Reshaping a nanobody against a Novosphingobium PilZ protein

Our target is a PilZ domain-containing protein from an unclassified Novosphingobium.

Target sequence: MQPRQETRSPILWRVQVRAENGLRSFGHMIDLSAGGCCIEAEDKPPRIKSRILVRPDGLDGFAAQVQWVRGRQFGAAFDRPIYGPVLDHFVRKHAALAPYVSLGALG

Starting nanobody, numbered sequentially rather than by an antibody scheme: DVQLVESGGGLVQPGGSLRLSCAASESISRNGVMAWYRQGPGEQRELVAVIIGEDITQYADSVKGRFTISRDNAKNMVYLLMSNLRPEDTAVYYCNRGRSAPWGQGTQVTVSS

Computed backbone of the complex, before any changes:
């Protein structure tokens, strides 16, 4: 049974985004769940449906596919869900001060 | 890839003010996140203030109304203006791009009478 919706936890964690062609860019992971994340790109976001590697500093990375793009924000679904205790560790370690909100300010 | 150097700390009396500076070795994206963290003796490093892009800011409850984060992208600088300082603000202060290693050496702020 598919759960209702994964709980998305607000975080602040700068990550590298690596495209299939090997080019790298940077963004900030602003929420996280077992199945995916939302990233605000520093520059151009990746294309919708493209495959990326999301690499937080010091980690090998998470293979993911871009599900949606909205301005500089994009959502990515991980190929493999993050194991619950590992997710809890990341969320606690990288907790944001408040949920990121960019409504209406920069489009 | 970017080196960040903190400065501006010192010894100050309660109620005093300090401005911390964070110098970046090269241009930082105008849309990127910059943040100040602090770590008191025997404590974990905690997030204090965030600036996202040019003007979206967030503050820890313990510093709201007393601290102001700002940035000057032309000079590759980020600042933390601290006012009405209290003994509990004593810590090493670090700037960072969102908990991205490596961390700088930080700058010590000591609030003591």
């Amino acid at each position: 049974m598919q759960p209702r919706q994964e709980t998305r936890s607000p975080i602040l964690w700068r990550v590298q985004v690596r495209a299939e062609n090997g080019l790298r860019s940077f963004g900030h992971m602003i929420d996280l769940s077992a199945g995916g994340c939302c990233i605000e790109a520093e520059d151009k976001p990746p294309r919708i449906k493209s495959r990326i590697l999301v690499r937080p500093d010091g980690l090998d990375g998470f293979a993911a596919q871009v599900q949606w793009v909205r301005g500089r924000q994009f959502g990515a679904a991980f190929d493999r869900p993050i194991y619950g205790p590992v997710l809890d560790h990341f969320v606690r370690k990288h907790a944001a001060l408040a949920p990121y909100v960019s409504l209406g300010a920069l489009g | 890839d970017v080196q960040l150097v903190e400065s501006g700390g010192g010894l100050v009396q309660p109620g005093g003010s300090l401005r911390l500076s964070c110098a970046a070795s090269e241009s930082i994206s105008r849309n990127g996140v910059m943040a100040w963290y602090r770590q008191g003796p025997g404590e974990q490093r905690e997030l204090v203030a965030v600036i996202i892009g040019e003007d979206i800011t967030q503050y820890a409850d313990s510093v709201k109304g007393r601290f102001t984060i700002s940035r000057d992208n032309a000079k590759n600088m980020v600042y933390l203006l601290m006012s009405n300082l209290r003994p509990e603000d004593t810590a090493v202060y670090y700037c960072n791009r969102g908990r991205s290693a490596p961390w700088g050496q930080g700058t010590q702020v000591t609030v003591s009478s």

Every structure and binding effect here is computed, and none has been measured.

We begin in CDR1 with G32→A. The glycine only brushes the target's H28 and E42. Predicted affinity is lower, and the variant cannot be placed reliably on the target. The added methyl may be hard to accommodate in this loop. The starting design remains our reference, the best design so far.

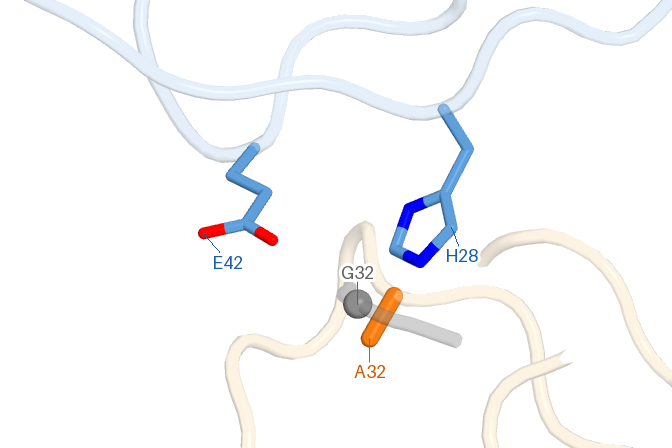
G32→A beside target H28 and E42, with the old side chain gray, the new one orange and target residues blue. Each close-up shows one of several predicted models, with close polar atoms joined by dashes; a bond that most other predictions lack is treated as absent in the text.

Next is R97→Q/A101→H in CDR3. R97 forms a salt bridge with target E42, lies against the like-charged R14 and hydrogen-bonds to H28 through its backbone, while the backbone of A101 bonds to target D57. The pair underperforms in silico, with no dependable binding geometry. Losing the salt bridge could matter, but we cannot separate the substitutions.

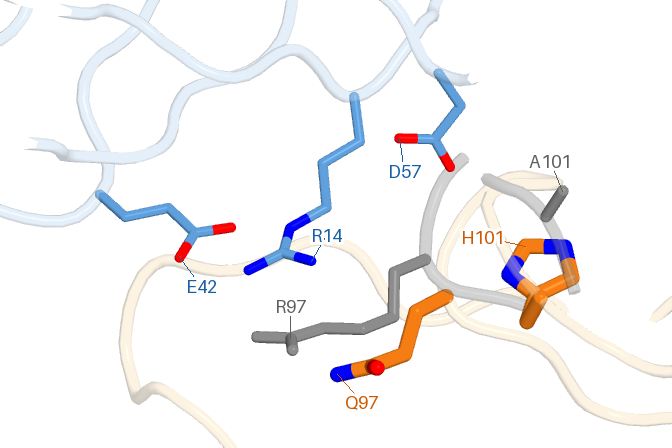
R97→Q/A101→H with target R14, E42 and D57.

Now take G32→A/I52→F. G32 grazes target H28 and E42, and I52, in CDR2, rests against target Y100. This combination is predicted to boost binding greatly and becomes the reference. F52 reaches both H28 and Y100, and A32 sits against E42. The binder's framework residue L47 also gains contact with target L12, while its S29 loses a hydrogen bond to the E42 backbone. Since A32 alone was unfavorable, the phenylalanine makes the difference, plausibly by fitting between the target's rings. Whether it needs A32 is untested.

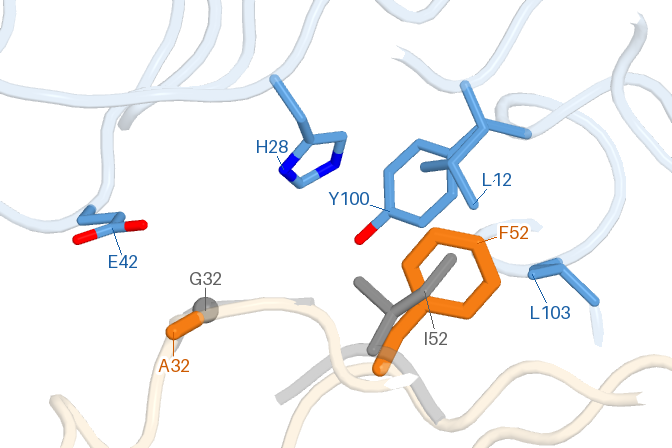
G32→A/I52→F with target L12, H28, E42 and Y100.

I56→L changes a CDR2 residue that has no consistent contact with the target. It is predicted to be deleterious. Leucine reaches target Y100, but the binder's A32 loses its contact with E42, so the new contact may come at the price of a poorer fit elsewhere.

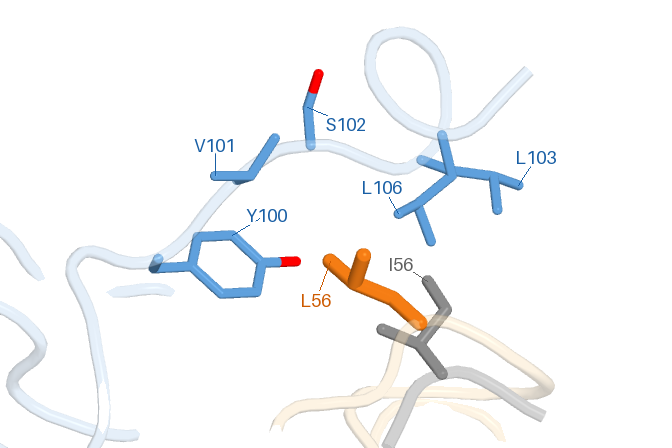
I56→L with target Y100, V101, S102, L103 and L106.

The following step is Y59→I/G98→V. In CDR2, Y59 just skims target L97, and in CDR3, G98 makes a backbone-to-backbone hydrogen bond with target R14. Predicted affinity is far lower, and the model finds no convincing complex. Valine could crowd that close backbone pairing, though removing the tyrosine may contribute too.

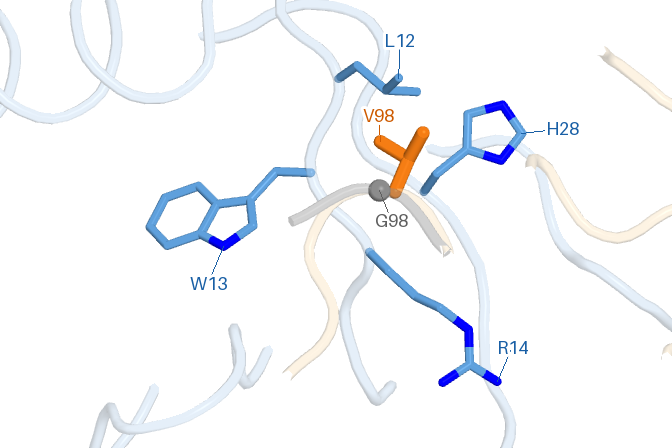
G98→V, overlaid on the reference pose, with target L12, W13, R14 and H28.

Consider N31→F/G98→L. In CDR1, N31 hydrogen-bonds to the backbone of target E42 and lies against E42 and R72, while G98 pairs with R14. The variant underperforms badly in silico, and its placement is uncertain. Phenylalanine lacks the amide's hydrogen bonding and leucine adds bulk beside a target strand, so either could be responsible.

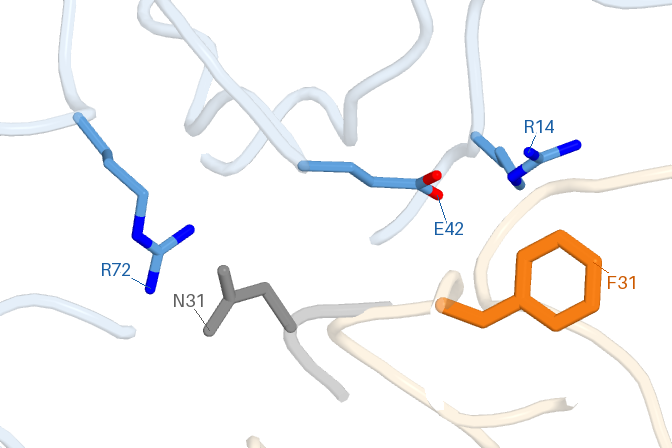
N31→F, overlaid on the reference pose, with target R14, E42 and R72.

With Q58→K we turn to a CDR2 glutamine that nestles against target L97 and A98 and hydrogen-bonds to the A98 backbone. The substitution is predicted to diminish binding sharply, and no trustworthy arrangement emerges. A neutral amide can both donate and accept hydrogen bonds, and a longer, charged lysine is probably a poor replacement against this largely nonpolar loop.

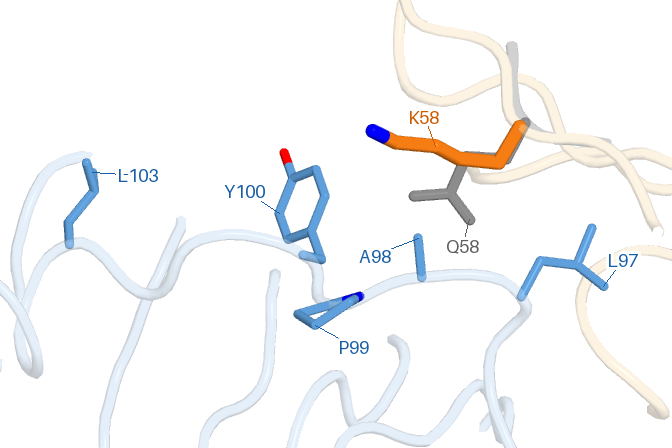
Q58→K with target L97, A98, P99, Y100 and L103.

Y59→W enlarges the ring that skims target L97. Here predicted affinity is much lower. Tryptophan makes the same marginal contact, so the contacts do not explain the drop. The tyrosine may be supporting the nanobody's own structure.

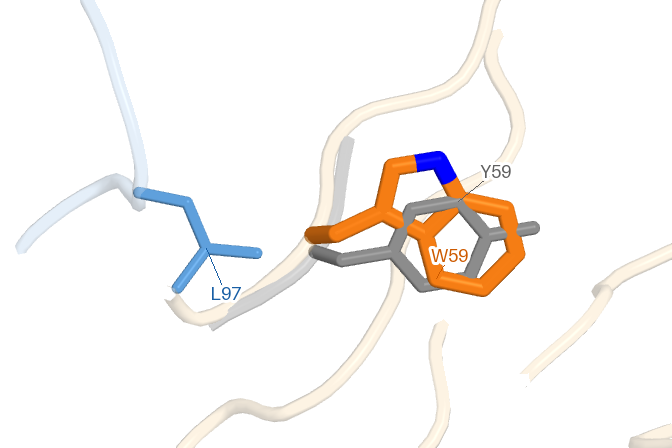
Y59→W with target L97.

Then comes F52→D, replacing the ring that lies against target H28 and Y100. It is predicted to be strongly deleterious, with no well-defined complex. A short carboxylate offers little surface to those rings and would be costly to shield from water.

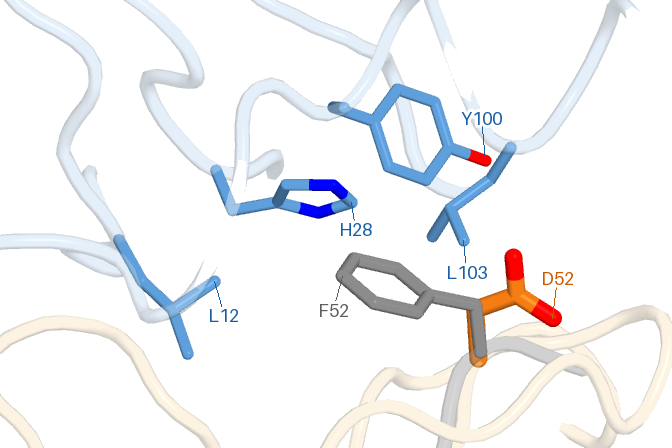
F52→D, overlaid on the reference pose, with target L12, H28, Y100 and L103.

N31→D puts a charge on the residue that bonds to the target's E42 backbone and touches E42 and R72. It underperforms the reference in silico. Aspartate keeps the R72 contact and forms a salt bridge there, but loses its hold on E42. The likely lesson is that the amide's hydrogen-bond donor is worth more than the salt bridge, especially with an acidic neighbor to repel the aspartate.

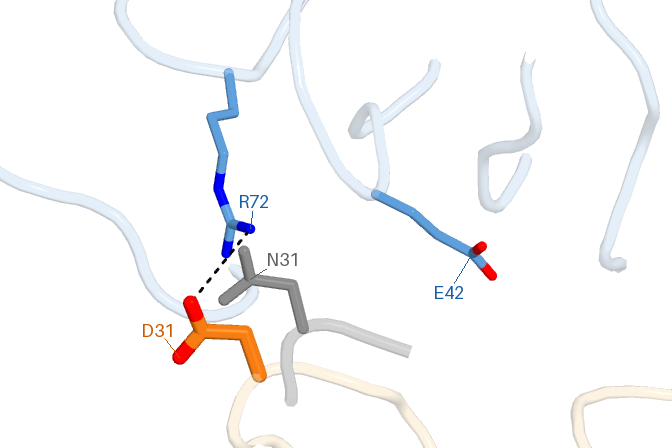
N31→D with target E42 and R72.

G98→R alters the glycine whose backbone pairs with target R14. We see a steep fall in predicted affinity, and the binder has no reliable placement. This substitution isolates position 98, and together with the valine and leucine variants it suggests there is little room for a side chain. A positive charge near R14 could add to the problem.

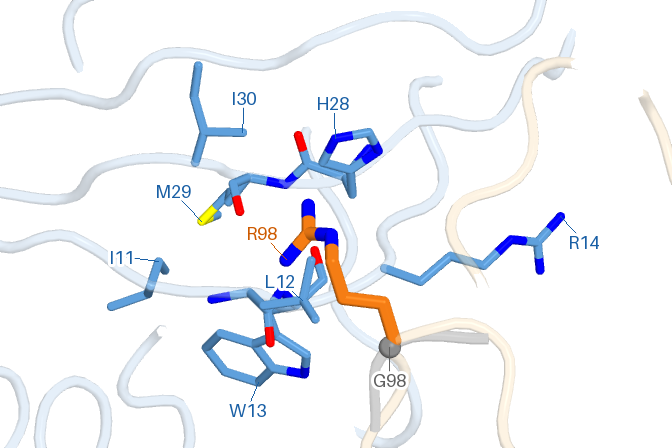
G98→R, overlaid on the reference pose, with target L12, W13, R14 and H28.

In Q58→W, the amide that bonds to the target's A98 backbone and touches L97 gives way to a large ring. This is predicted to diminish binding severely, leaving the geometry unresolved. As with lysine, the site seems to need glutamine's particular size and hydrogen bonding.

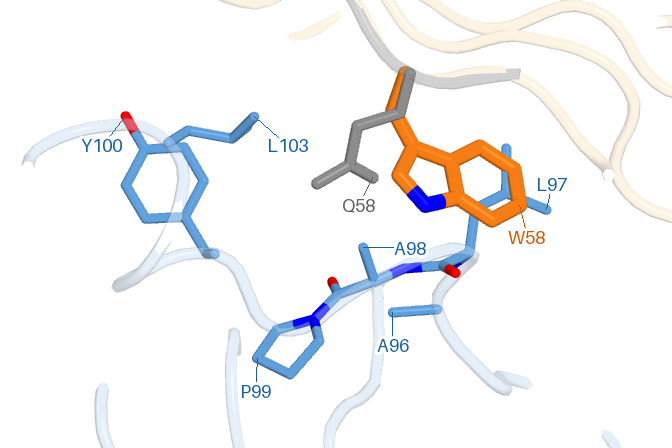
Q58→W, overlaid on the reference pose, with target L97, A98, P99 and Y100.

F52→L puts an aliphatic side chain in place of the ring against target H28 and Y100. The variant falls far behind in silico and yields no credible complex. Hydrophobicity alone appears insufficient. Isoleucine, leucine and aspartate all fare worse here than phenylalanine, which points to the value of a broad, flat ring.

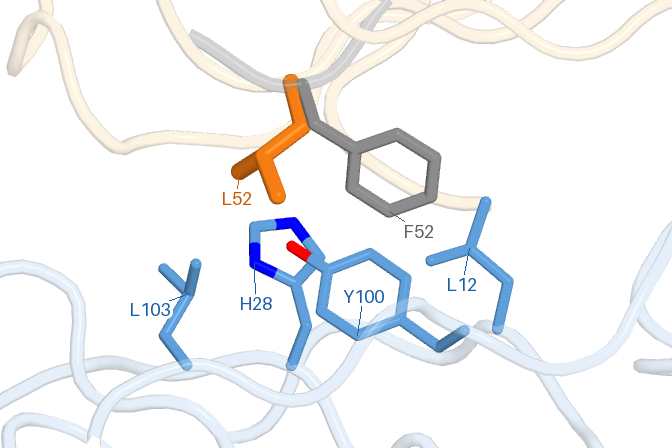
F52→L with target L12, H28, Y100 and L103.

Now we have Y59→F/G98→R, removing the hydroxyl from the tyrosine near target L97 and changing the glycine paired with R14. The predicted effect is strongly deleterious, and the docking is again uncertain. R98 alone produces a large loss, so we learn little about F59.

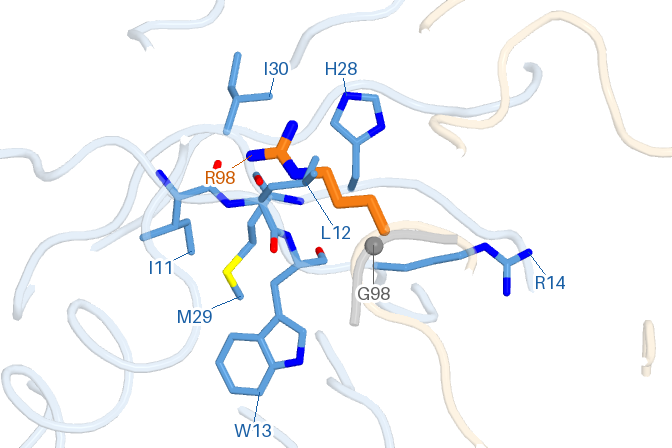
G98→R, overlaid on the reference pose, with target L12, W13, R14 and H28.

A101→E changes the CDR3 residue whose backbone hydrogen-bonds to target D57. Predicted affinity is higher, and this variant becomes the reference. The D57 bond persists, the binder's S29 regains its bond to the E42 backbone, and its Q58 adds one to the backbone of target P99. The glutamate makes no new salt bridge and sits near another acid, so the benefit may be indirect, through a small shift in how the binder sits.

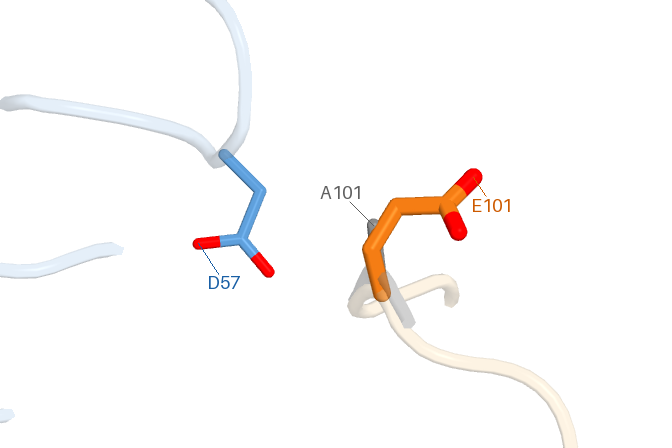
A101→E with target D57.

Nearby in CDR3, R99→G removes an arginine that hydrogen-bonds to the backbone of target K93 and leans on H94. It outperforms the reference in silico and takes its place. Glycine only grazes target W13 and H94, while the binder's S29 loses its E42 bond and its S100 loses contact with R14. The contacts therefore do not account for the gain. Perhaps the loop settles more easily, or benefits from less positive charge near K93 and R14.

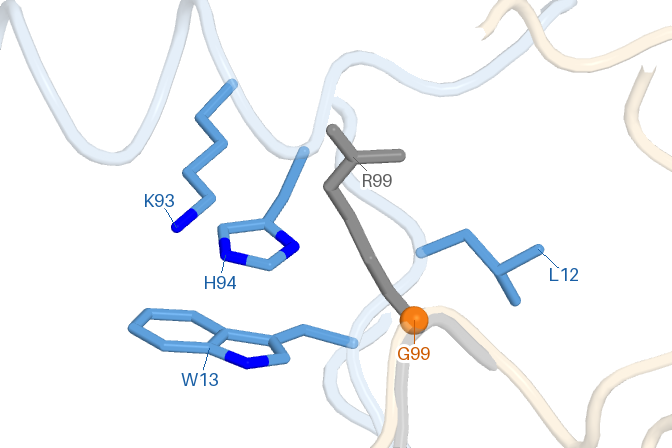
R99→G with target L12, W13, K93 and H94.

V50→G strips away a CDR2 side chain that sits against target L12. It is predicted to be deleterious. Glycine has only a glancing contact with target L97, and although the binder's F52 now touches L12, that probably does not fill the space the valine leaves.

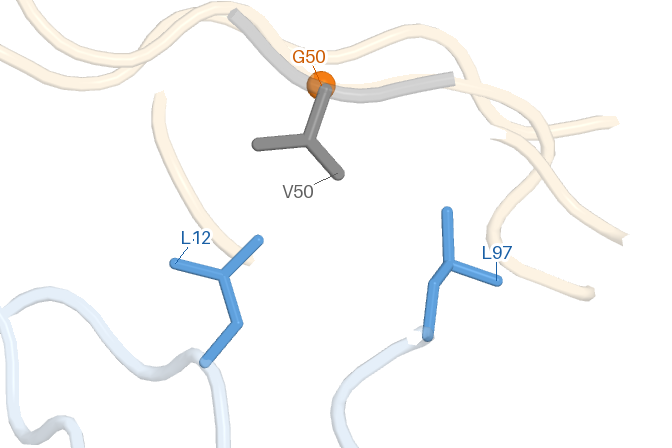
V50→G with target L12 and L97.

The best design overall thus carries G32→A/I52→F/R99→G/A101→E. Its predicted affinity is far higher than that of the start, and its interface is modelled with confidence.

Final sequence: DVQLVESGGGLVQPGGSLRLSCAASESISRNAVMAWYRQGPGEQRELVAVIFGEDITQYADSVKGRFTISRDNAKNMVYLLMSNLRPEDTAVYYCNRGGSEPWGQGTQVTVSS

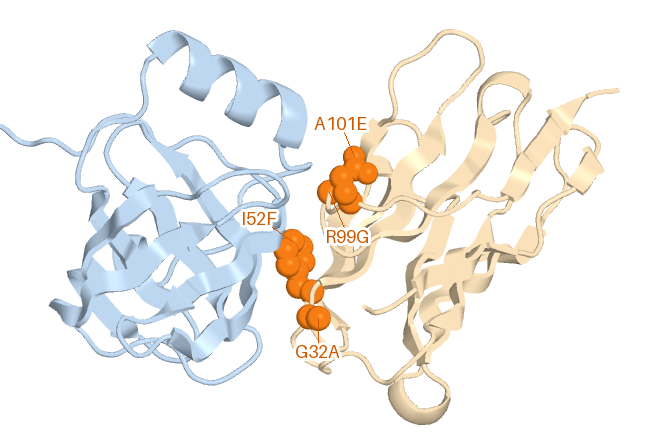
The final complex, with the target pale blue, the binder pale orange and side chains that differ from the start as orange spheres.

So what does this target want? The predictions favor a nonpolar core, with the binder's V33, L47 and V50 around target L12, and above all an aromatic F52 against target H28 and Y100. Beside that core they favor neutral amides that bond to the target's backbone, N31 at E42 and Q58 at A98 and P99. Alanine at binder position 32 rests against E42, but is supported only alongside F52.

In CDR3, the predictions favor glycine at 98 for the backbone pairing with target R14, glycine over arginine at 99, and glutamate over alanine at 101, beside target D57. R97 stays against R14, though it was never changed alone. The things to avoid are bulk at 98, lysine or tryptophan at 58, aspartate at 31, loss of the ring at 52 and loss of the side chain at 50. I56 and Y59 are also best kept, even though they have little contact with the target.